# Side-chain substitutions in a minibinder against a flavodoxin-like protein

The target was a flavodoxin-like fold domain-containing protein from Bacteroidales.

Target sequence: METTKAYTGFKDKNGERIKHLIVLAHPDPKSLSVAYKDEIVQLTEDTNNEVVVRDLYNLGFHPVLSMQDFGALRKGEIPDDIKLEQDYIRCADLITFIYPIWWTGMPAIMKGYIDRVFSRGFAYEITGLGELKKLLEGKKIIILNNFGMPFEEYEKNGMLEAMKKTSDVGIFEFCGMQIEAHHFFGHIDASSKEERSAHVKMLSYLYEKFLPAH

Starting minibinder sequence: MLTEKQIENLAKKEAAKTFKKALKKLPKGASDQAIRRLEQQMPGMFLAAYDKIKKEDEARNKKKK

Co-folded model of the target and the binder:
């Protein structure tokens, strides 16, 4: 049996910088989601790796999958805004999704991003023999969710597991993506420097194995 | 009094212990996916350990007045 070398994350691509895509959905620039995004951008830049942020609210990303979209996709044509997002995903080595949990799920703009961008032929395919092909296999992702309701209650009543089944299993893993972490963060005392520092330490711990220094 | 770096290093060790204990509690023949689900929770294990260690250190220092 050949020994495999132990890794704390994934390999440096022959000395090439890691391309980190962050997809962010939060309307409030003072939110914890945005604060997390800012810290992760800093961590990526501090290691001399590449980062691109797709701030869906700031971009005014159009979230409604329309009959016009269906028509274009049936012809093998990809609307320009969809193609742009698909290009960012295709090029990324690591993808971080940051969004709050609203009504036990993704906010509408993030779900619309999934609906329009994770199209058949890009994220998955059904072969002529009826087999599912997972076209994003091997893409490494991290999911960070702001969750403002009492977390313990959702753990006890099965709601947290239901939410993970719809997002993690039903969307990301269905497309073959590899979830490296899924962290739920609740309210913190924004005035507490110590609480903010603990979250910064956690993010550093999480990302150190995916963002090798260059 | 512990430094923040010392608390960080202790939290890493404690998270690893928590993970190993949880891994041992999985049923025999647990799938690779079940193991991955535990790995996905390690940021939360680290954060919990960090907060606990910091609070315990603060309590020890208050008792030394």
């Amino acid at each position: 049996m050949e020994t495999t070398k132990a890794y704390t994350g994934f390999k440096d691509k022959n000395g090439e910088r890691i391309k980190h895509l962050i997809v962010l959905a939060h309307p409030d620039p003072k939110s914890l989601s945005v604060a997390y995004k800012d810290e992760i951008v800093q961590l990526t830049e501090d290691t001399n790796n590449e980062v691109v942020v797709r701030d869906l609210y700031n971009l005014g990303f159009h979230p409604v999958l329309s009959m016009q979209d269906f028509g274009a996709l049936r012809k093998g044509e990809i609307p320009d805004d969809i193609k742009l997002e698909q290009d960012y995903i295709r090029c990324a080595d690591l993808i971080t999704f940051i969004y709050p949990i609203w009504w036990t799920g993704m906010p509408a703009i993030m779900k619309g991003y999934i609906d329009r961008v994770f199209s058949r032929g890009f994220a998955y395919e059904i072969t002529g023999l009826g087999e599912l092909k997972k076209l994003l296999e091997g893409k490494k992702i991290i999911i960070l969710n702001n969750f403002g309701m009492p977390f313990e209650e959702y753990e006890k009543n099965g709601m947290l597991e239901a939410m993970k089944k719809t997002s993690d299993v039903g969307i990301f893993e269905f497309c073959g993506m590899q979830i490296e972490a899924h962290h739920f963060f609740g309210h913190i005392d924004a005035s507490s420097k110590e609480e903010r520092s603990a979250h910064v330490k956690m993010l550093s711990y999480l990302y150190e194995k995916f963002l090798p220094a260059h | 009094m512990l430094t923040e770096k010392q608390i960080e290093n202790l939290a890493k060790k404690e998270a690893a212990k928590t993970f190993k204990k949880a891994l041992k509690k999985l049923p025999k023949g647990a799938s690779d996916q079940a193991i991955r689900r535990l790995e996905q929770q390690m940021p939360g294990m680290f954060l919990a350990a960090y907060d606990k260690i910091k609070k315990e250190d603060e309590a020890r220092n208050k008792k030394k007045k």

All structures and rankings here were predictions drawn from computer models of the interface, not measurements.

## The target's Tyr205 helix and Glu173

Step 1 made the substitution Phe46→Tyr in the binder's second helix, and the variant ranked worse than the starting design. Phe46 had rested against the target's Lys201, Met202 and Tyr205, whereas the tyrosine variant could not be placed with confidence. A hydroxyl may have been costly to bury there, but no reliable structure showed this.

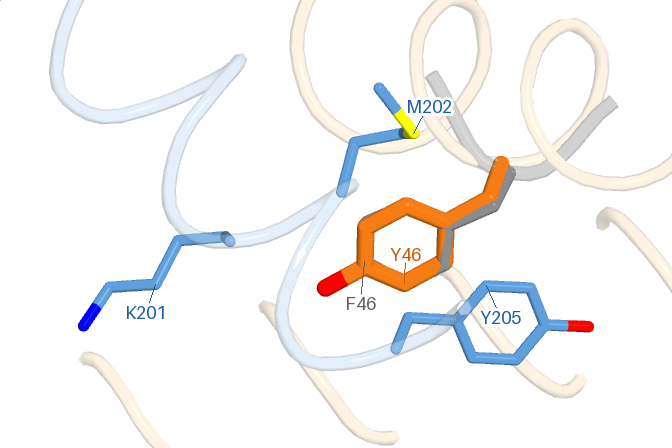
Phe46→Tyr, with the old side chain in gray, the new one in orange, and target residues Lys201, Met202 and Tyr205 in blue. The close-ups each come from a single predicted structure, whose polar contacts are dashed; the discussion ignores those that don't recur across predictions.

In step 2, Gln33→Asn in the same binder helix left the ranking about the same. Glutamine had formed a hydrogen bond with the target's Glu173, while asparagine, one methylene shorter, held no stable contact. That bond apparently contributed little, and the starting design remained the current lead.

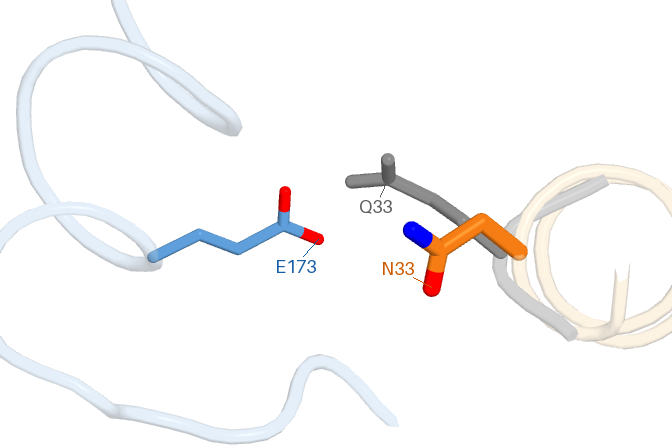
Gln33→Asn, shown with the target's Glu173.

## Along the binder's second helix

With Lys54→Met, step 3 ranked better and became the current lead. Both side chains lay against the target's Glu194, so the contacts did not explain the gain. Lysine had formed no salt bridge there, and an uncharged chain may simply have been easier to shield from water.

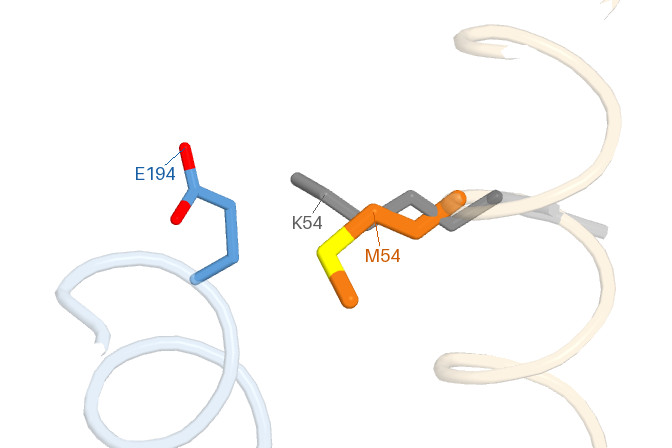
Lys54→Met, shown with the target's Glu194.

Step 4, Pro43→Gly, ranked about level with the current lead and was not kept. Proline had nestled among the target's Ala181, His183, Met202 and Leu206. Glycine only grazed this area, but the binder's neighboring Met42 settled against the target's Tyr205, which may have offset the lost packing.

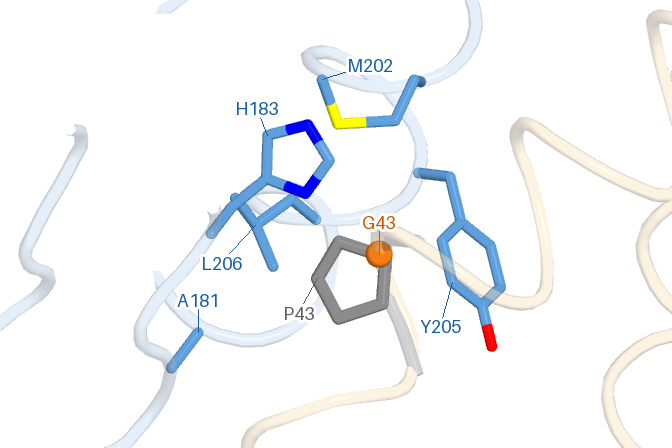
Pro43→Gly among target residues Ala181, His183, Met202, Tyr205 and Leu206.

Asp51→Arg followed in step 5 and ranked better, joining Met54 in the current lead. Aspartate had found no lasting partner, whereas arginine formed a salt bridge with the target's Glu195 and a hydrogen bond with its His199. The gain could have come from these bonds or from removing a negative charge near an acidic patch, since a charge reversal does both at once.

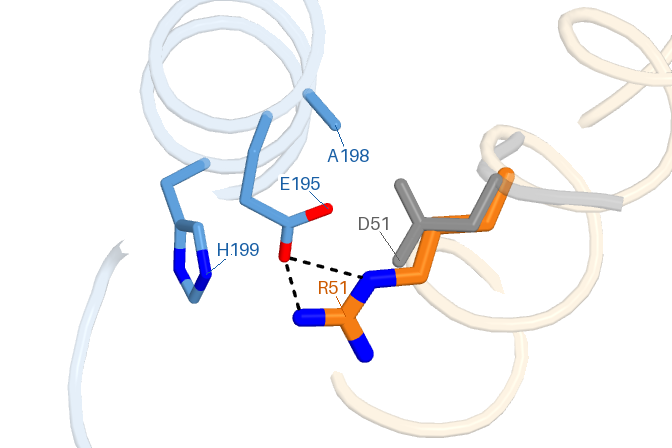
Asp51→Arg with target residues Glu195, Ala198 and His199.

## Where both binder helices meet the Tyr205 helix

Step 6 introduced Glu4→His in the binder's first helix, and the design ranked worse. Glutamate had accepted a hydrogen bond from the target's Ser197, while histidine only brushed Ser197 and Lys201. The bond between binder Gln33 and target Glu173 also disappeared, though step 2 suggested that this mattered little. A carboxylate probably suited the nearby hydroxyl and positive charge better than a mostly neutral ring.

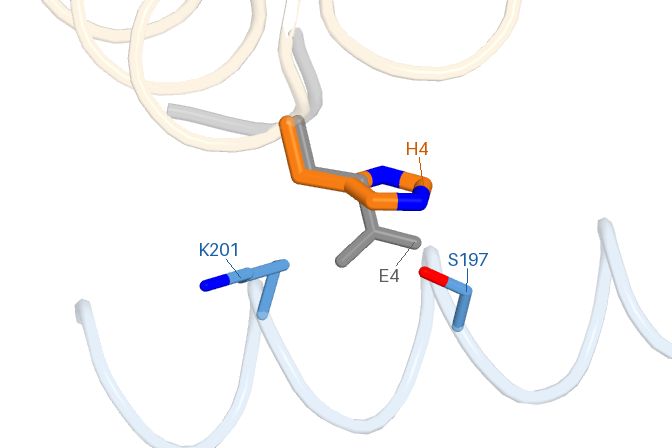
Glu4→His with the target's Ser197 and Lys201.

Further along that helix, Ala15→Ile ranked worse in step 7. Alanine had scarcely reached the target's Tyr205, and isoleucine packed against it, so the contacts alone did not account for the decline. The branched side chain may have crowded a space better suited to a methyl group.

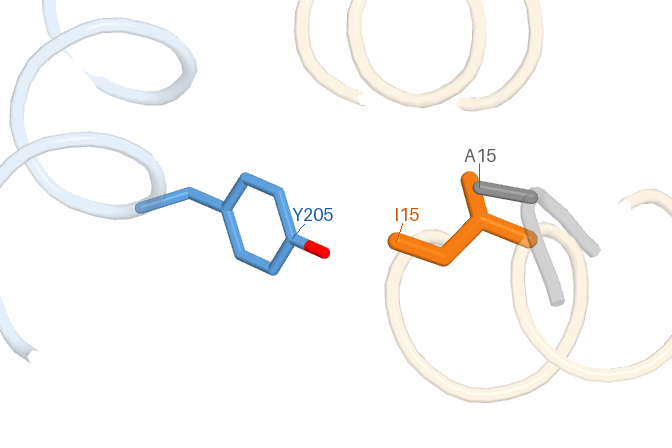
Ala15→Ile beside the target's Tyr205.

Step 8 placed Met42→Phe in the second helix, and the result ranked far worse. Methionine had made only glancing contact with the target's Tyr205, and the variant gave no trustworthy model of the complex. One possible reading was that a rigid ring could not fit where a flexible chain had.

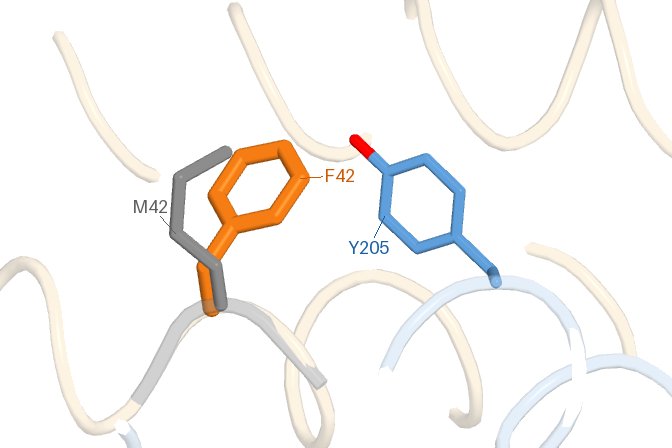
Met42→Phe beside the target's Tyr205.

Phe46→Leu, in step 9, ranked far worse than the current lead. Leucine still met the target's Met202 and Tyr205 but no longer Lys201. Elsewhere, the binder's Glu4, Glu8 and Arg51 lost their respective polar links to the target's Ser197, Lys201 and His199. The broad phenyl ring therefore seemed to help seat both binder helices in a way that a smaller hydrophobic group could not.

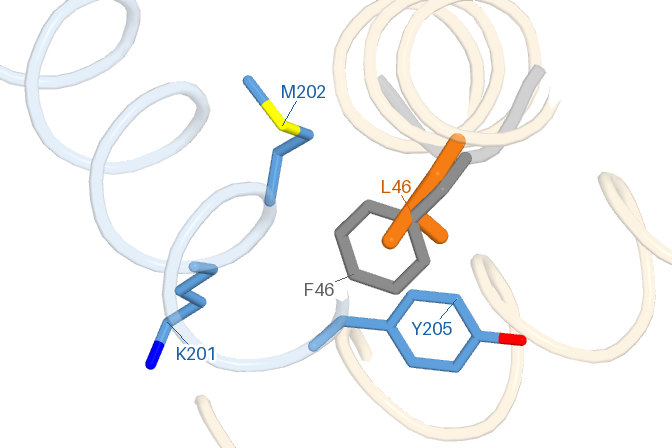
Phe46→Leu with target residues Lys201, Met202 and Tyr205.

## The target's acidic side chains

In step 10, the second-helix substitution Arg37→Val ranked worse. Arginine had formed a salt bridge with the target's Glu173, and the short, nonpolar valine made no persistent contact. Binder Glu4 also lost its bond to target Ser197, and binder Pro43 its packing against target His183. Read alongside step 2, this suggested that Arg37 was a more important partner for Glu173 than Gln33 was.

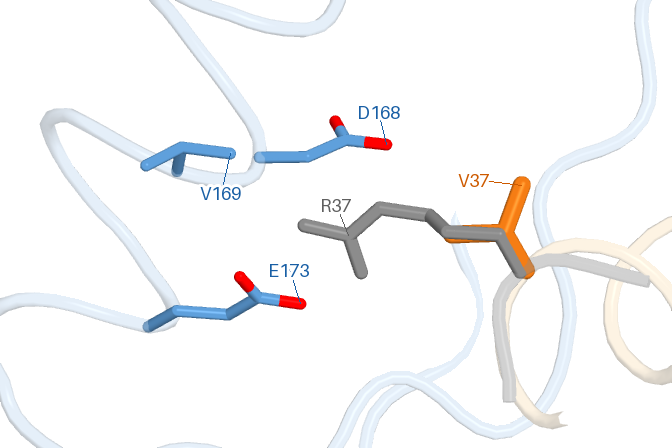
Arg37→Val with target residues Asp168, Val169 and Glu173.

A first-helix substitution, Lys12→Gln, gave a worse ranking in step 11. Lysine had both leaned on the target's Tyr205 and formed a salt bridge with its Glu208. Glutamine preserved the packing but not the bridge, which pointed to the positive charge as useful in its own right.

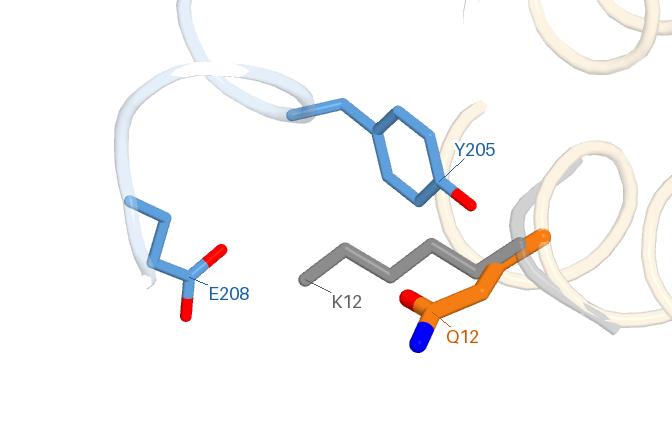
Lys12→Gln with the target's Tyr205 and Glu208.

Step 12 made Arg51→Ser, and the ranking was essentially unchanged. Serine gave up the bonds to the target's Glu195 and His199 and only skimmed its Ala198, while binder Pro43 lost its packing against target His183. Because serine did about as well without those bonds, the gain in step 5 probably owed more to removing aspartate than to adding arginine. The current lead kept Arg51.

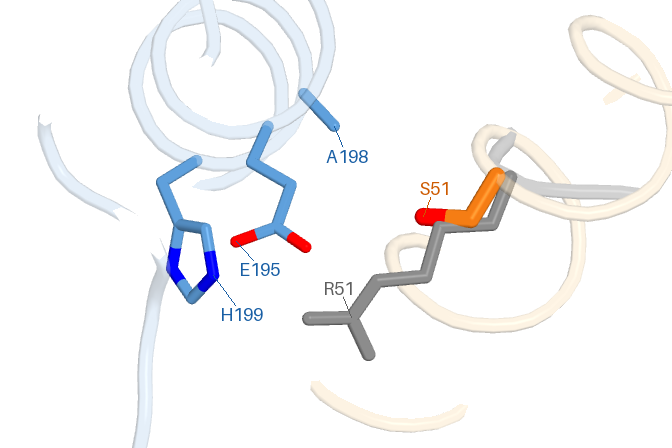
Arg51→Ser with target residues Glu195, Ala198 and His199.

## The hydrophobic center and its charged surroundings

The variant in step 13, Phe46→Ile, ranked far worse. Phenylalanine had covered the target's Lys201, Met202 and Tyr205, but with isoleucine no dependable arrangement emerged. Both aliphatic replacements had now cost more than tyrosine did, albeit against a later lead. The pattern suggested a preference for a flat aromatic ring without a polar tip.

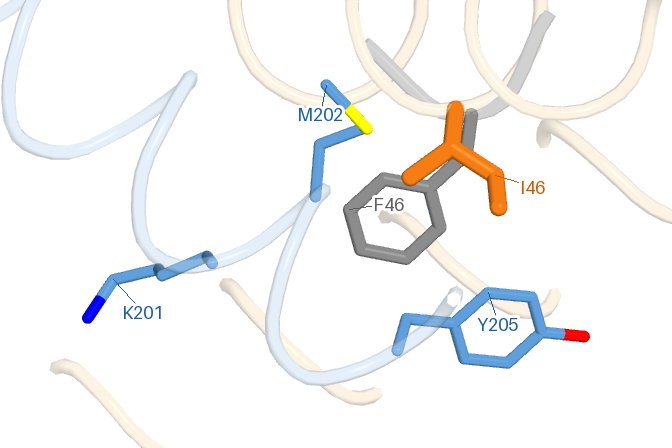
Phe46→Ile with target residues Lys201, Met202 and Tyr205.

Step 14 introduced Gln41→Glu in the second helix, and the design ranked far better, becoming the current lead. Glutamine had made only slight contact with the target's Lys164, whereas glutamate, similar in shape but negatively charged, formed a salt bridge with it.

Contacts also shifted further along the helix. The binder's Leu47 and Arg51 gained packing against the target's Ile188, and binder Lys55 paired with target Glu195. Binder Glu58 no longer sat near the like charge of target Glu194, while Arg51 lost its hydrogen bond to target His199. The predicted benefit may thus have combined the new charge pair with a wider adjustment of the fit.

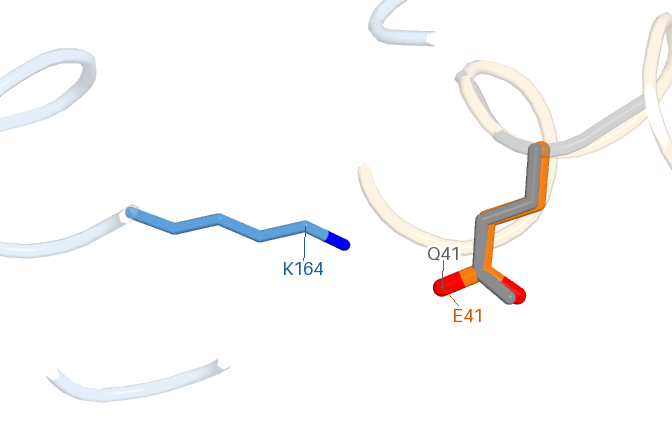
Gln41→Glu, shown with the target's Lys164.

In step 15, Lys12→Ala ranked far worse than this new lead. Alanine lost the salt bridge to the target's Glu208 and hardly reached its Tyr205, and the distant contact changes of step 14 were reversed. Glutamine had kept the packing and cost less against the previous lead, so lysine's long chain and its charge both appeared to count.

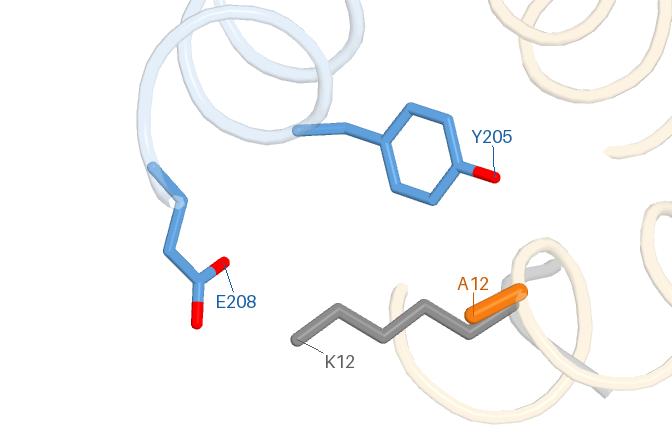
Lys12→Ala with the target's Tyr205 and Glu208.

## The interface as a whole

The best design came from step 14. It carried Gln41→Glu, Asp51→Arg and Lys54→Met, ranked far better than the starting design, and had a confidently predicted interface.

Final sequence: MLTEKQIENLAKKEAAKTFKKALKKLPKGASDQAIRRLEQEMPGMFLAAYRKIMKEDEARNKKKK

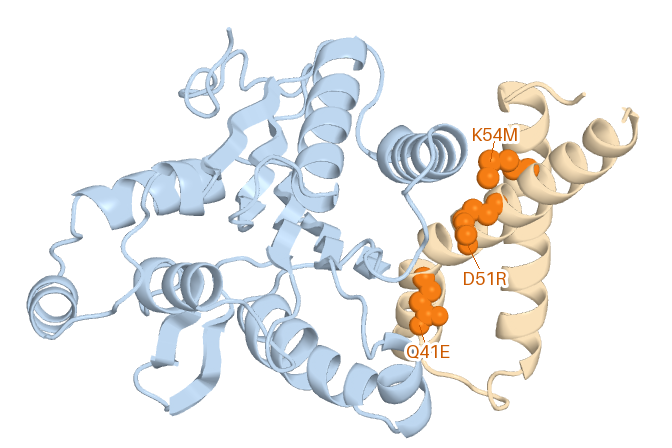
The whole final complex, with the target in pale blue, the binder in pale orange, and side chains that differ from the start as orange spheres.

The predictions favored a hydrophobic binder face against the target helix bearing Ala198, Met202 and Tyr205. Phenylalanine at binder position 46 outranked every replacement tried. Leu47 and Tyr50 packed alongside it, and Gln40 bonded to the target backbone at Ile179 and His182, though these binder positions were never varied.

Around that center, the predictions favored complementary charges: binder Glu41 for target Lys164, binder Arg37 for target Glu173, and a long, positive Lys12 for target Tyr205 and Glu208. Binder Glu4 suited target Ser197. Near the target's Glu194 and Glu195, methionine was preferred to lysine at binder position 54, and either arginine or serine served at 51.

The models argued against aspartate at binder position 51, added bulk at 15 or 42, and removing the charges at 4, 12 or 37. Extra contact did not ensure a better ranking, and the contacts given up at positions 33, 43 and 51 carried little predicted cost.